# A helical minibinder against Tn2501 resolvase

The starting design was a 79-residue minibinder whose three helices lay against a long helix of its target, the transposon Tn2501 resolvase from Escherichia coli. Every structure here was predicted and every verdict on binding was computed from those models, so nothing was measured.

Target sequence: MSRVFAYCRVSTLEQTTENQRREIEAAGFAIRPQRLIEEHISGSVAASERPGFIRLLDRMENGDVLIVTKLDRLGRNAMDIRKTVEQLASSDIRVHCLALGGVDLTSAAGRMTMQVISAVAEFERDLLLERTHSGIARAKATGKRFGRPSALNEEQQLTVIARINAGISISAIAREFNTTRQTILRVKAGQQSS

Starting binder: SKEERALAKLKRLFLKARRELKKFLQSLQSPKVLKNFKRFMKAFRKFRKEGKKYLGVPRIRRQLQKNVQEFREVRVNPQ

Co-folded model of the target and the binder:
């Protein structure tokens, strides 16, 4: 008899996993308490970085079954979810998602489902990128005449953040990178992306 | 207006794609799953192709973002 695990996740301390547990039971799965993993963590955290999900993976073995109520329990985005499902499938662990009619995400129908999700996510990304491009174009048009935005690459931005965290002044960092204080402050403000 | 006609066409394409998504999700344990997958993908590609013409129009882009969120929230009833 296959062992059945469940993973329940909520984003805030004010939320509980009770509804997810009830939904799993209503679907006909009786999960032993030691095989029910619950955690409070943001869905924006990759599945491989969630402490509770890591413990779940450590407990599961070849032939086990995992139940989740929704796909966002398996990852932060479509790519992360697909990576997680592929990892579980490679360990011969089947994954059922109740919001999708209990489909086994490791099956052929599950793969079609992941293709659907990926297609939607790709278009969503196109919409977000256009918003960013329009904002950049408008900023260029309206007022960067006396202070062109400095193009700090990702490595430089990470170094700037490390300097800030070490207590180095914004002015000193701006001199180090031969840029403006405002560019450094923008890098500092941008680190709050999640 | 041209913007209003674009929104109306996009609404029709969205509703078609949403219906096909529901059919696909209801057929995940059925021999019809592949047929319904292909139908959804065709309808969604038409919706996306038309929507991409208007990514630079803020009102339409905002509506498309709402439509995409609706796709992500479609569910099949639990047992």
């Amino acid at each position: 008899m296959s062992r059945v695990f469940a993973y329940c996740r909520v984003s805030t301390l004010e939320q509980t996993t009770e509804n997810q547990r009830r939904e799993i039971e209503a679907a006909g799965f009786a999960i032993r308490p030691q095989r029910l993993i619950e955690e409070h963590i943001s869905g924006s955290v990759a599945a491989s970085e969630r402490p509770g999900f890591i413990r779940l993976l450590d407990r599961m073995e070849n032939g086990d079954v995992l139940i989740v109520t929704k796909l966002d329990r398996l990852g932060r985005n479509a790519m992360d979810i697909r990576k997680t499902v592929e990892q579980l499938a490679s360990s011969d662990i089947r994954v059922h998602c109740l919001a999708l009619g209990g489909v086994d995400l490791t099956s052929a129908a599950g793969r079609m489902t992941m293709q659907v999700i990926s297609a939607v996510a790709e278009f969503e990304r196109d919409l977000l990128l256009e918003r960013t491009h329009s904002g950049i174009a408008r900023a260029k048009a309206t007022g960067k005449r006396f202070g062109r935005p400095s193009a700090l690459n990702e490595e430089q931005q990470l170094t700037v953040i490390a300097r800030i965290n070490a207590g180095i002044s914004i002015s000193a960092i701006a001199r180090e990178f031969n840029t403006t204080r405002q560019t450094i402050l923008r890098v500092k403000a941008g680190q709050q992306s999640s | 207006s041209k913007e209003e006609r674009a929104l109306a066409k996009l609404k029709r394409l969205f509703l078609k794609a949403r219906r096909e998504l529901k059919k696909f999700l209801q057929s995940l344990q059925s021999p019809k799953v592949l047929k319904n997958f292909k139908r959804f993908m065709k309808a969604f590609r038409k919706f996306r192709k038309e929507g991409k013409k208007y990514l630079g129009v803020p009102r339409i882009r905002r509506q498309l973002q709402k439509n995409v969120q609706e796709f992500r929230e479609v569910r099949v009833n639990p047992q």

Binder Phe24, Phe37, Phe40 and Met41 gathered around target Val116, while binder Phe44, Phe47, Leu64 and Val68 surrounded target Phe123. Binder Arg48, Lys52 and Arg72 formed salt bridges with target Glu122, Asp126 and Glu124, respectively. Each variant was made from, and compared with, the current lead, meaning the best design up to that point.

## Helix 1, the loops and the end of helix 3

With F24Y, L28M and G56R together, predicted binding was reduced. In helix 1, Phe24 had rested on target Met112, Thr113 and Val116; tyrosine gained hydrogen bonds to target Thr113 and the Ala109 backbone but left Val116. In the loops, Met28 kept target Val103 but lost Leu100, and Arg56 formed a salt bridge with target Glu130. The new polar bonds may not have repaid the lost hydrophobic packing, though no single mutation could be blamed.

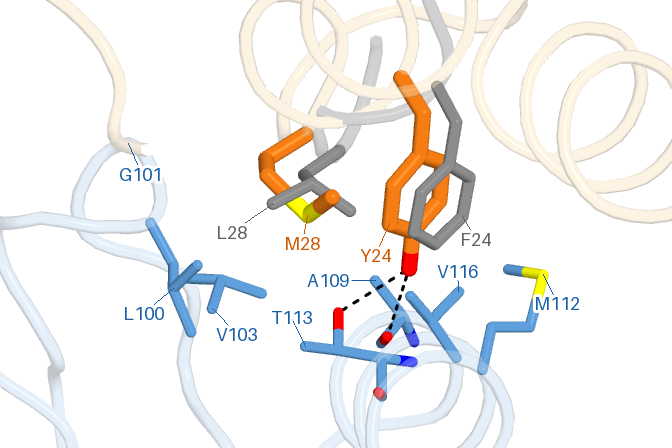
F24Y and L28M, with old side chains gray, new ones orange and target residues, including Leu100, Thr113 and Val116, blue. Here and below, any dashes link polar atoms that lie close in one sampled model; some don't hold up in repeat predictions, and the text doesn't count them.

R75L, in helix 3, improved the modelled interface and was carried forward. Arg75 had pressed against target Lys70, putting two positive charges together, whereas leucine settled on target Ile117. Exchanging that repulsion for a hydrophobic contact probably explained the gain, which came despite the loss of a backbone hydrogen bond between binder Val76 and target Ala99.

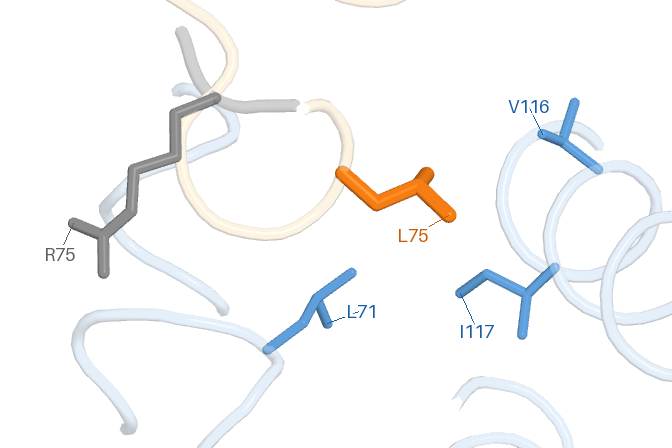
R75L near target Leu71, Val116 and Ile117, with the old binder superimposed on the new pose.

## Along the target's long helix and the neighboring loop

Combining Q29F, F44H and Q65R slightly improved predicted binding, and all three joined the current lead. Loop residue 29 traded a hydrogen bond to the backbone of target Gly101 for packing against Gly101 and Val103. In helix 2, His44 kept target Ala119 and Phe123, lost Val120 and hydrogen-bonded to the Ala119 backbone. In helix 3, Arg65 stayed on target Leu127 but approached the like charge of Arg131. The small net gain could not be assigned to any one mutation.

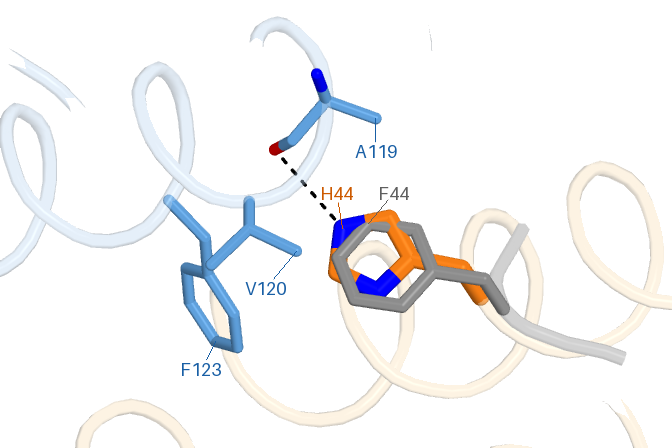
F44H beside target Ala119, Val120 and Phe123.

R62T left predicted binding unchanged. This helix 3 arginine had only grazed target Ser193, and threonine found no lasting partner, so there was apparently little to lose.

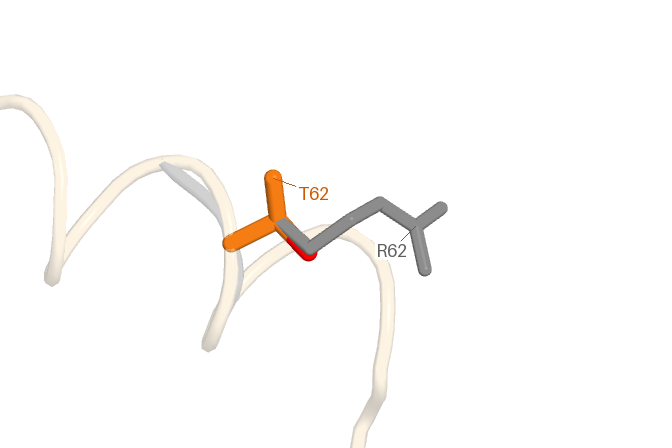
R62T, with the old binder superimposed on the new pose and no target residue near enough to draw.

The modelled interface probably deteriorated with F71V, also in helix 3. Both side chains touched target Val120, so the partner stayed the same. Valine is much smaller than phenylalanine, however, and may have covered that hydrophobic spot less fully.

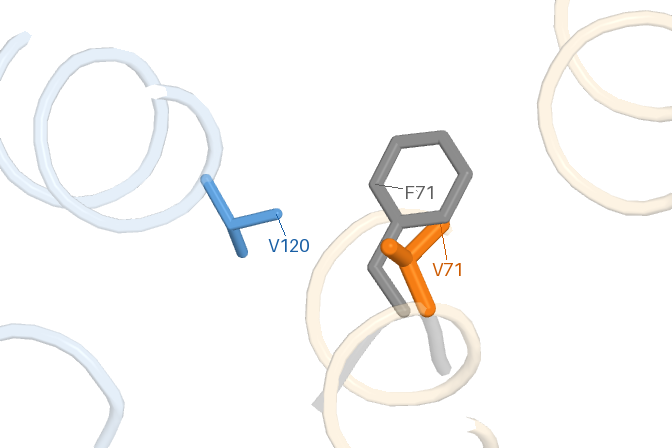
F71V opposite target Val120.

F29T made no appreciable difference to predicted binding. Threonine gave up the ring's contacts with target Gly101 and Val103 and made no stable ones of its own, suggesting that this loop position contributed little.

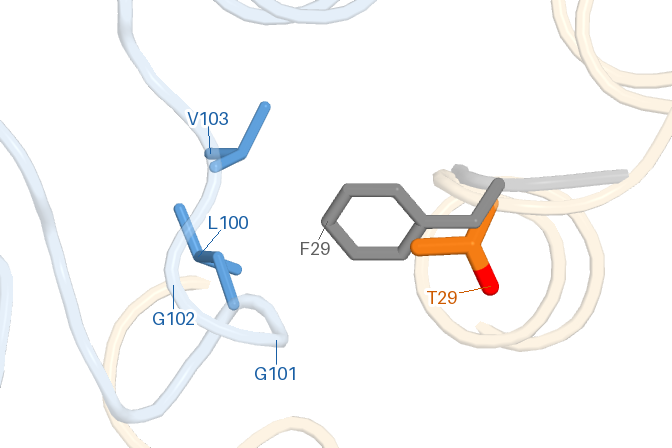
F29T by the target stretch from Leu100 to Val103.

The variant carrying R48Y, R65Q and V76I was expected to bind about as well as the current lead. In helix 2, Tyr48 replaced the salt bridges to target Glu122 and Asp126 with hydrogen bonds, while binder Lys52 picked up a bridge to that aspartate. In helix 3, Gln65 stayed on target Leu127, and Ile76 kept valine's contacts with target Lys70 and Asp72. The polar exchanges may have roughly balanced.

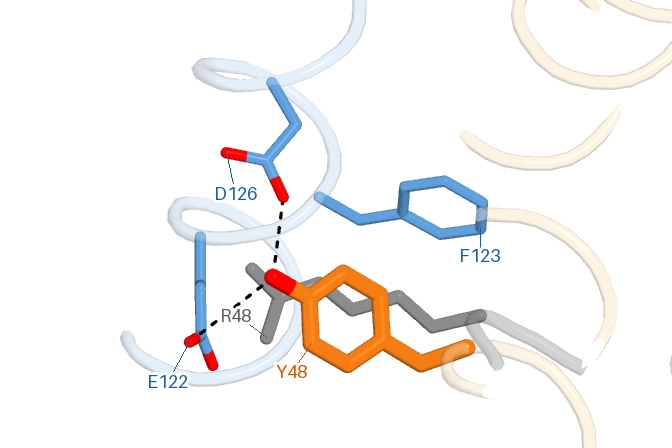
R48Y with target Glu122, Phe123 and Asp126.

On its own, the reversion R65Q left the modelled interface about as good as before. Glutamine preserved the contact with target Leu127 and removed the positive charge near target Arg131. That repulsion therefore seemed minor, and Arg65 was unlikely to have produced the earlier gain alone.

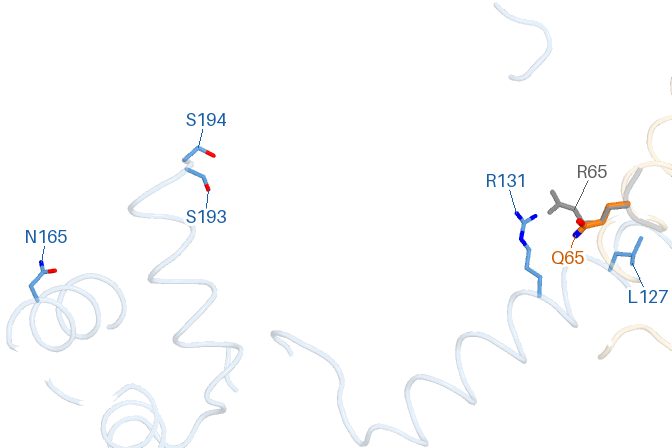
R65Q with target residues including Leu127 and Arg131.

Predicted binding was unchanged by F24W. Tryptophan covered the same target residues as phenylalanine, namely Met112, Thr113 and Val116, while binder Leu28 and Phe29 slipped off target Val103. Any benefit from the larger ring may have been offset by its effect on these neighbors.

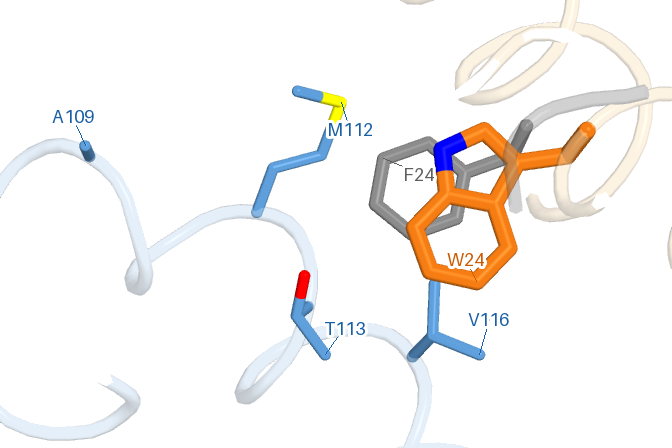
F24W against target Ala109, Met112, Thr113 and Val116.

G56K, in the loop after helix 2, was expected neither to enhance nor to reduce affinity. Glycine had scarcely reached target Glu130. Lysine lay against it without forming a salt bridge, and such a contact at the rim was presumably worth little.

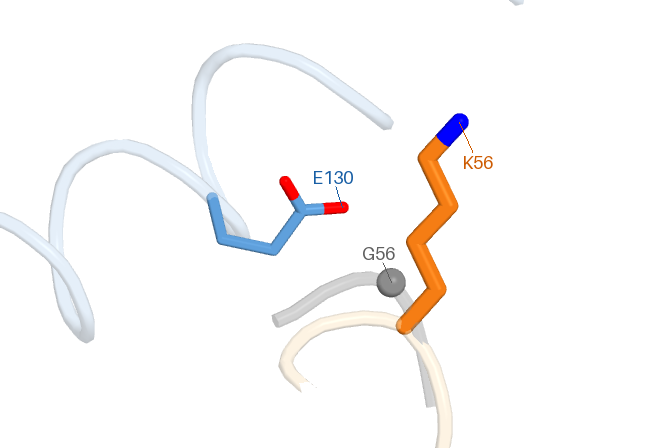
G56K next to target Glu130.

## The binder's tail and the edges of the interface

After V76N, near the end of helix 3, predicted binding stayed level. Asparagine retained valine's packing against target Lys70 and Asp72 and added hydrogen bonds to Asp72 and the Leu71 backbone. A polar group must give up water to make such bonds, which may be why they brought no net benefit.

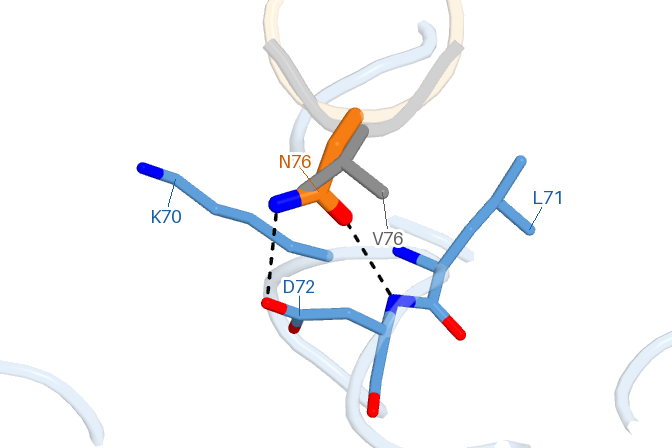
V76N alongside target Lys70, Leu71 and Asp72.

L28H, V33I and P58S together had no clear effect on predicted binding. His28 kept leucine's contacts with target Leu100 and Val103 and added a hydrogen bond to Thr113. In helix 2, Ile33 reached target Ala109 as well as Met112, while position 58 in helix 3, previously without a partner, just brushed target Gln192. Losses nearby, including binder Leu34's contact with target Met112, may have cancelled these additions.

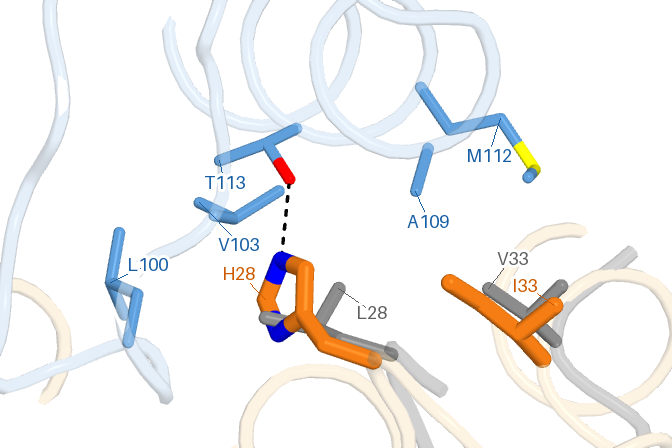
L28H and V33I among target Leu100, Val103, Ala109, Met112 and Thr113.

When L55H, R65W and V76Q were combined, the modelled interface deteriorated. Loop residue His55 touched target Asp126, Leu127 and Glu130, just as leucine had. Trp65 spread beyond target Leu127 onto Glu124, Leu128 and Arg131, and Gln76 left target Lys70 while hydrogen-bonding to the backbone of Leu71 and Asp72. Binder Arg48 also lost target Phe123, but the contacts offered no clear explanation and singled out none of the mutations.

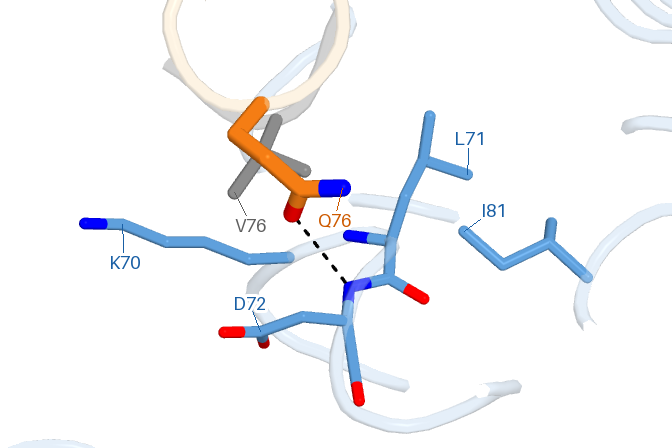
V76Q with target Lys70, Leu71, Asp72 and Ile81.

P78I, in the binder's tail, greatly reduced predicted binding. Proline had nestled against target Ala99 and Leu100, which isoleucine only skimmed. Both residues are nonpolar, so the difference probably lay in shape: proline's ring restricts the backbone and may have held the tail against this target loop.

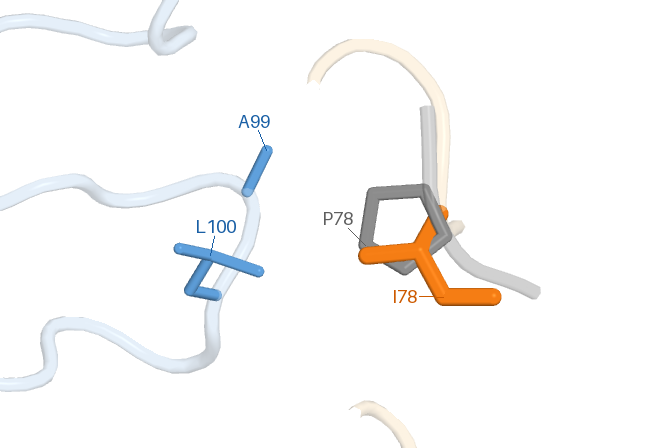
P78I facing target Ala99 and Leu100.

## The target-facing sides of helices 2 and 3

R72F was expected to enhance affinity slightly, and this variant became the current lead. In helix 3, Arg72 had touched target Asn77 and formed a salt bridge with Glu124. Phenylalanine gave up the bridge but lay against target Asp72, Arg76, Asn77 and Ile81. This broader packing, which included a hydrophobic isoleucine, apparently just outweighed the charge pair.

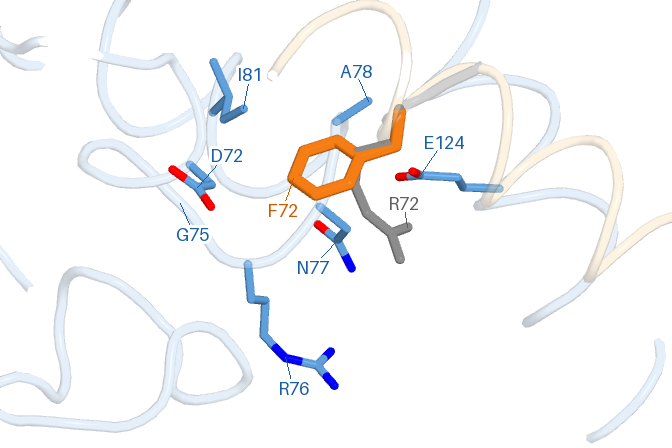
R72F amid target residues including Asp72, Arg76, Asn77, Ile81 and Glu124.

With R48V, predicted binding held steady. Valine remained on target Phe123 but lost arginine's salt bridges to target Glu122 and Asp126. Along with the earlier Tyr48 variant, this suggested that the bridges were dispensable, perhaps because water competes well for exposed charges.

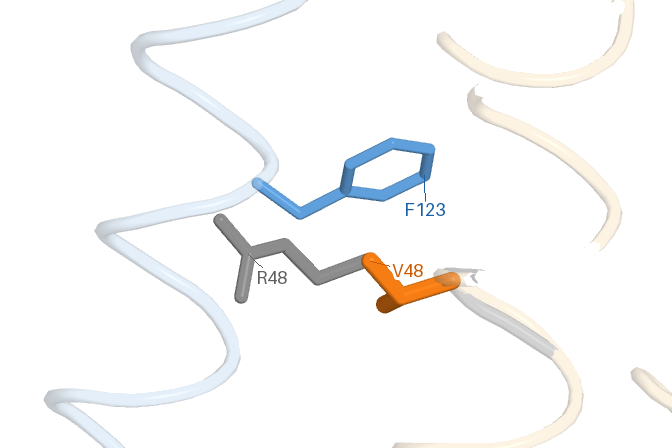
R48V by target Phe123, with the old binder superimposed on the new pose.

The combination of H44F, R61K and F72Y neither improved nor weakened the modelled interface. Restoring Phe44 recovered the contact with target Val120, and Lys61 in helix 3 kept target Glu130 while adding a hydrogen bond to the Leu127 backbone. Tyr72 bonded to the backbone of target Gly75 and Arg76 but lost target Asp72. Histidine thus seemed unnecessary at binder position 44, although opposing effects could have been hidden.

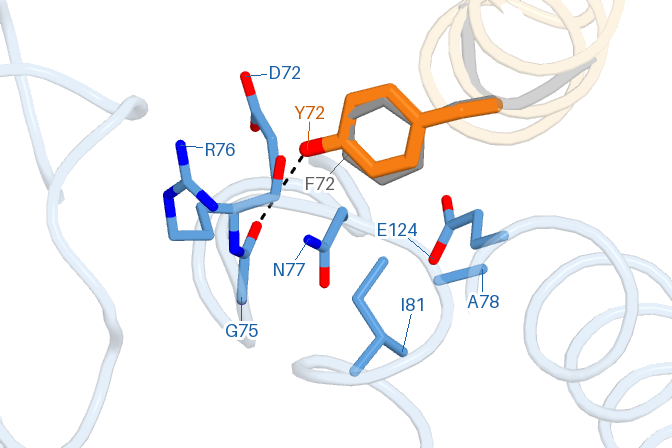
F72Y from the combined variant, near target Gly75, Arg76, Asn77 and Ile81.

F72Y alone left predicted binding unchanged. Tyrosine kept all of phenylalanine's partners and again hydrogen-bonded to the backbone of target Gly75 and Arg76. The aromatic ring appeared to be the useful feature, with the hydroxyl merely tolerated.

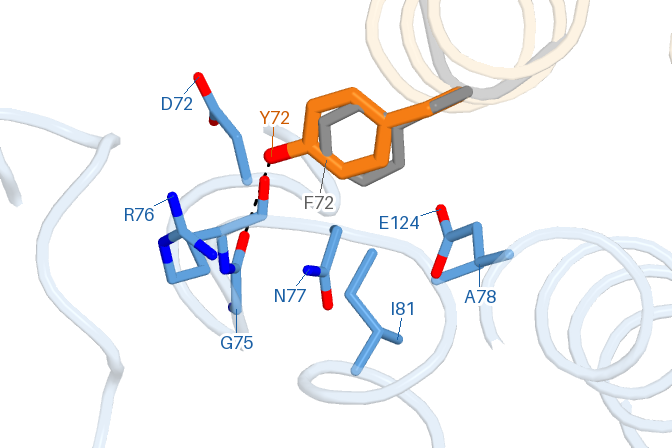
F72Y as a single mutation, near target Asp72, Gly75, Arg76, Asn77 and Ile81.

## The whole interface

The best design overall carried Q29F, F44H, Q65R, R72F and R75L. Its predicted binding was greatly improved over the start, and its interface was modelled with confidence.

Final binder: SKEERALAKLKRLFLKARRELKKFLQSLFSPKVLKNFKRFMKAHRKFRKEGKKYLGVPRIRRQLRKNVQEFFEVLVNPQ

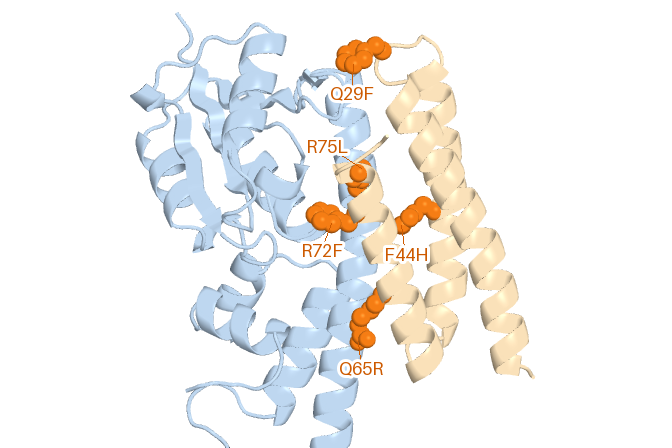
The final complex, with the target pale blue, the binder pale orange and side chains that differ from the start as orange spheres.

The predictions favored a binder that covered the target helix from Met112 to Leu127 with mostly hydrophobic side chains. Binder Phe24, Phe37, Phe40, Met41, Phe47, Leu64, Val68 and Phe71 supplied much of that surface, though most were never mutated. The clearest preferences were for leucine over arginine at binder position 75, near target Ile117 and Lys70, and for proline at 78, against target Ala99 and Leu100. An aromatic ring at 72 helped slightly, and a large hydrophobic residue at 71 was probably preferable. Binder positions 29, 48, 56, 62 and 76 each tolerated a change of chemistry, and 24 accepted tryptophan.

The models argued against placing a positive charge beside target Lys70, exchanging binder Pro78 for isoleucine and, less certainly, shrinking binder Phe71. Extra hydrogen bonds repeatedly brought no predicted gain, so on this surface the predictions favored close nonpolar packing over added polar contacts.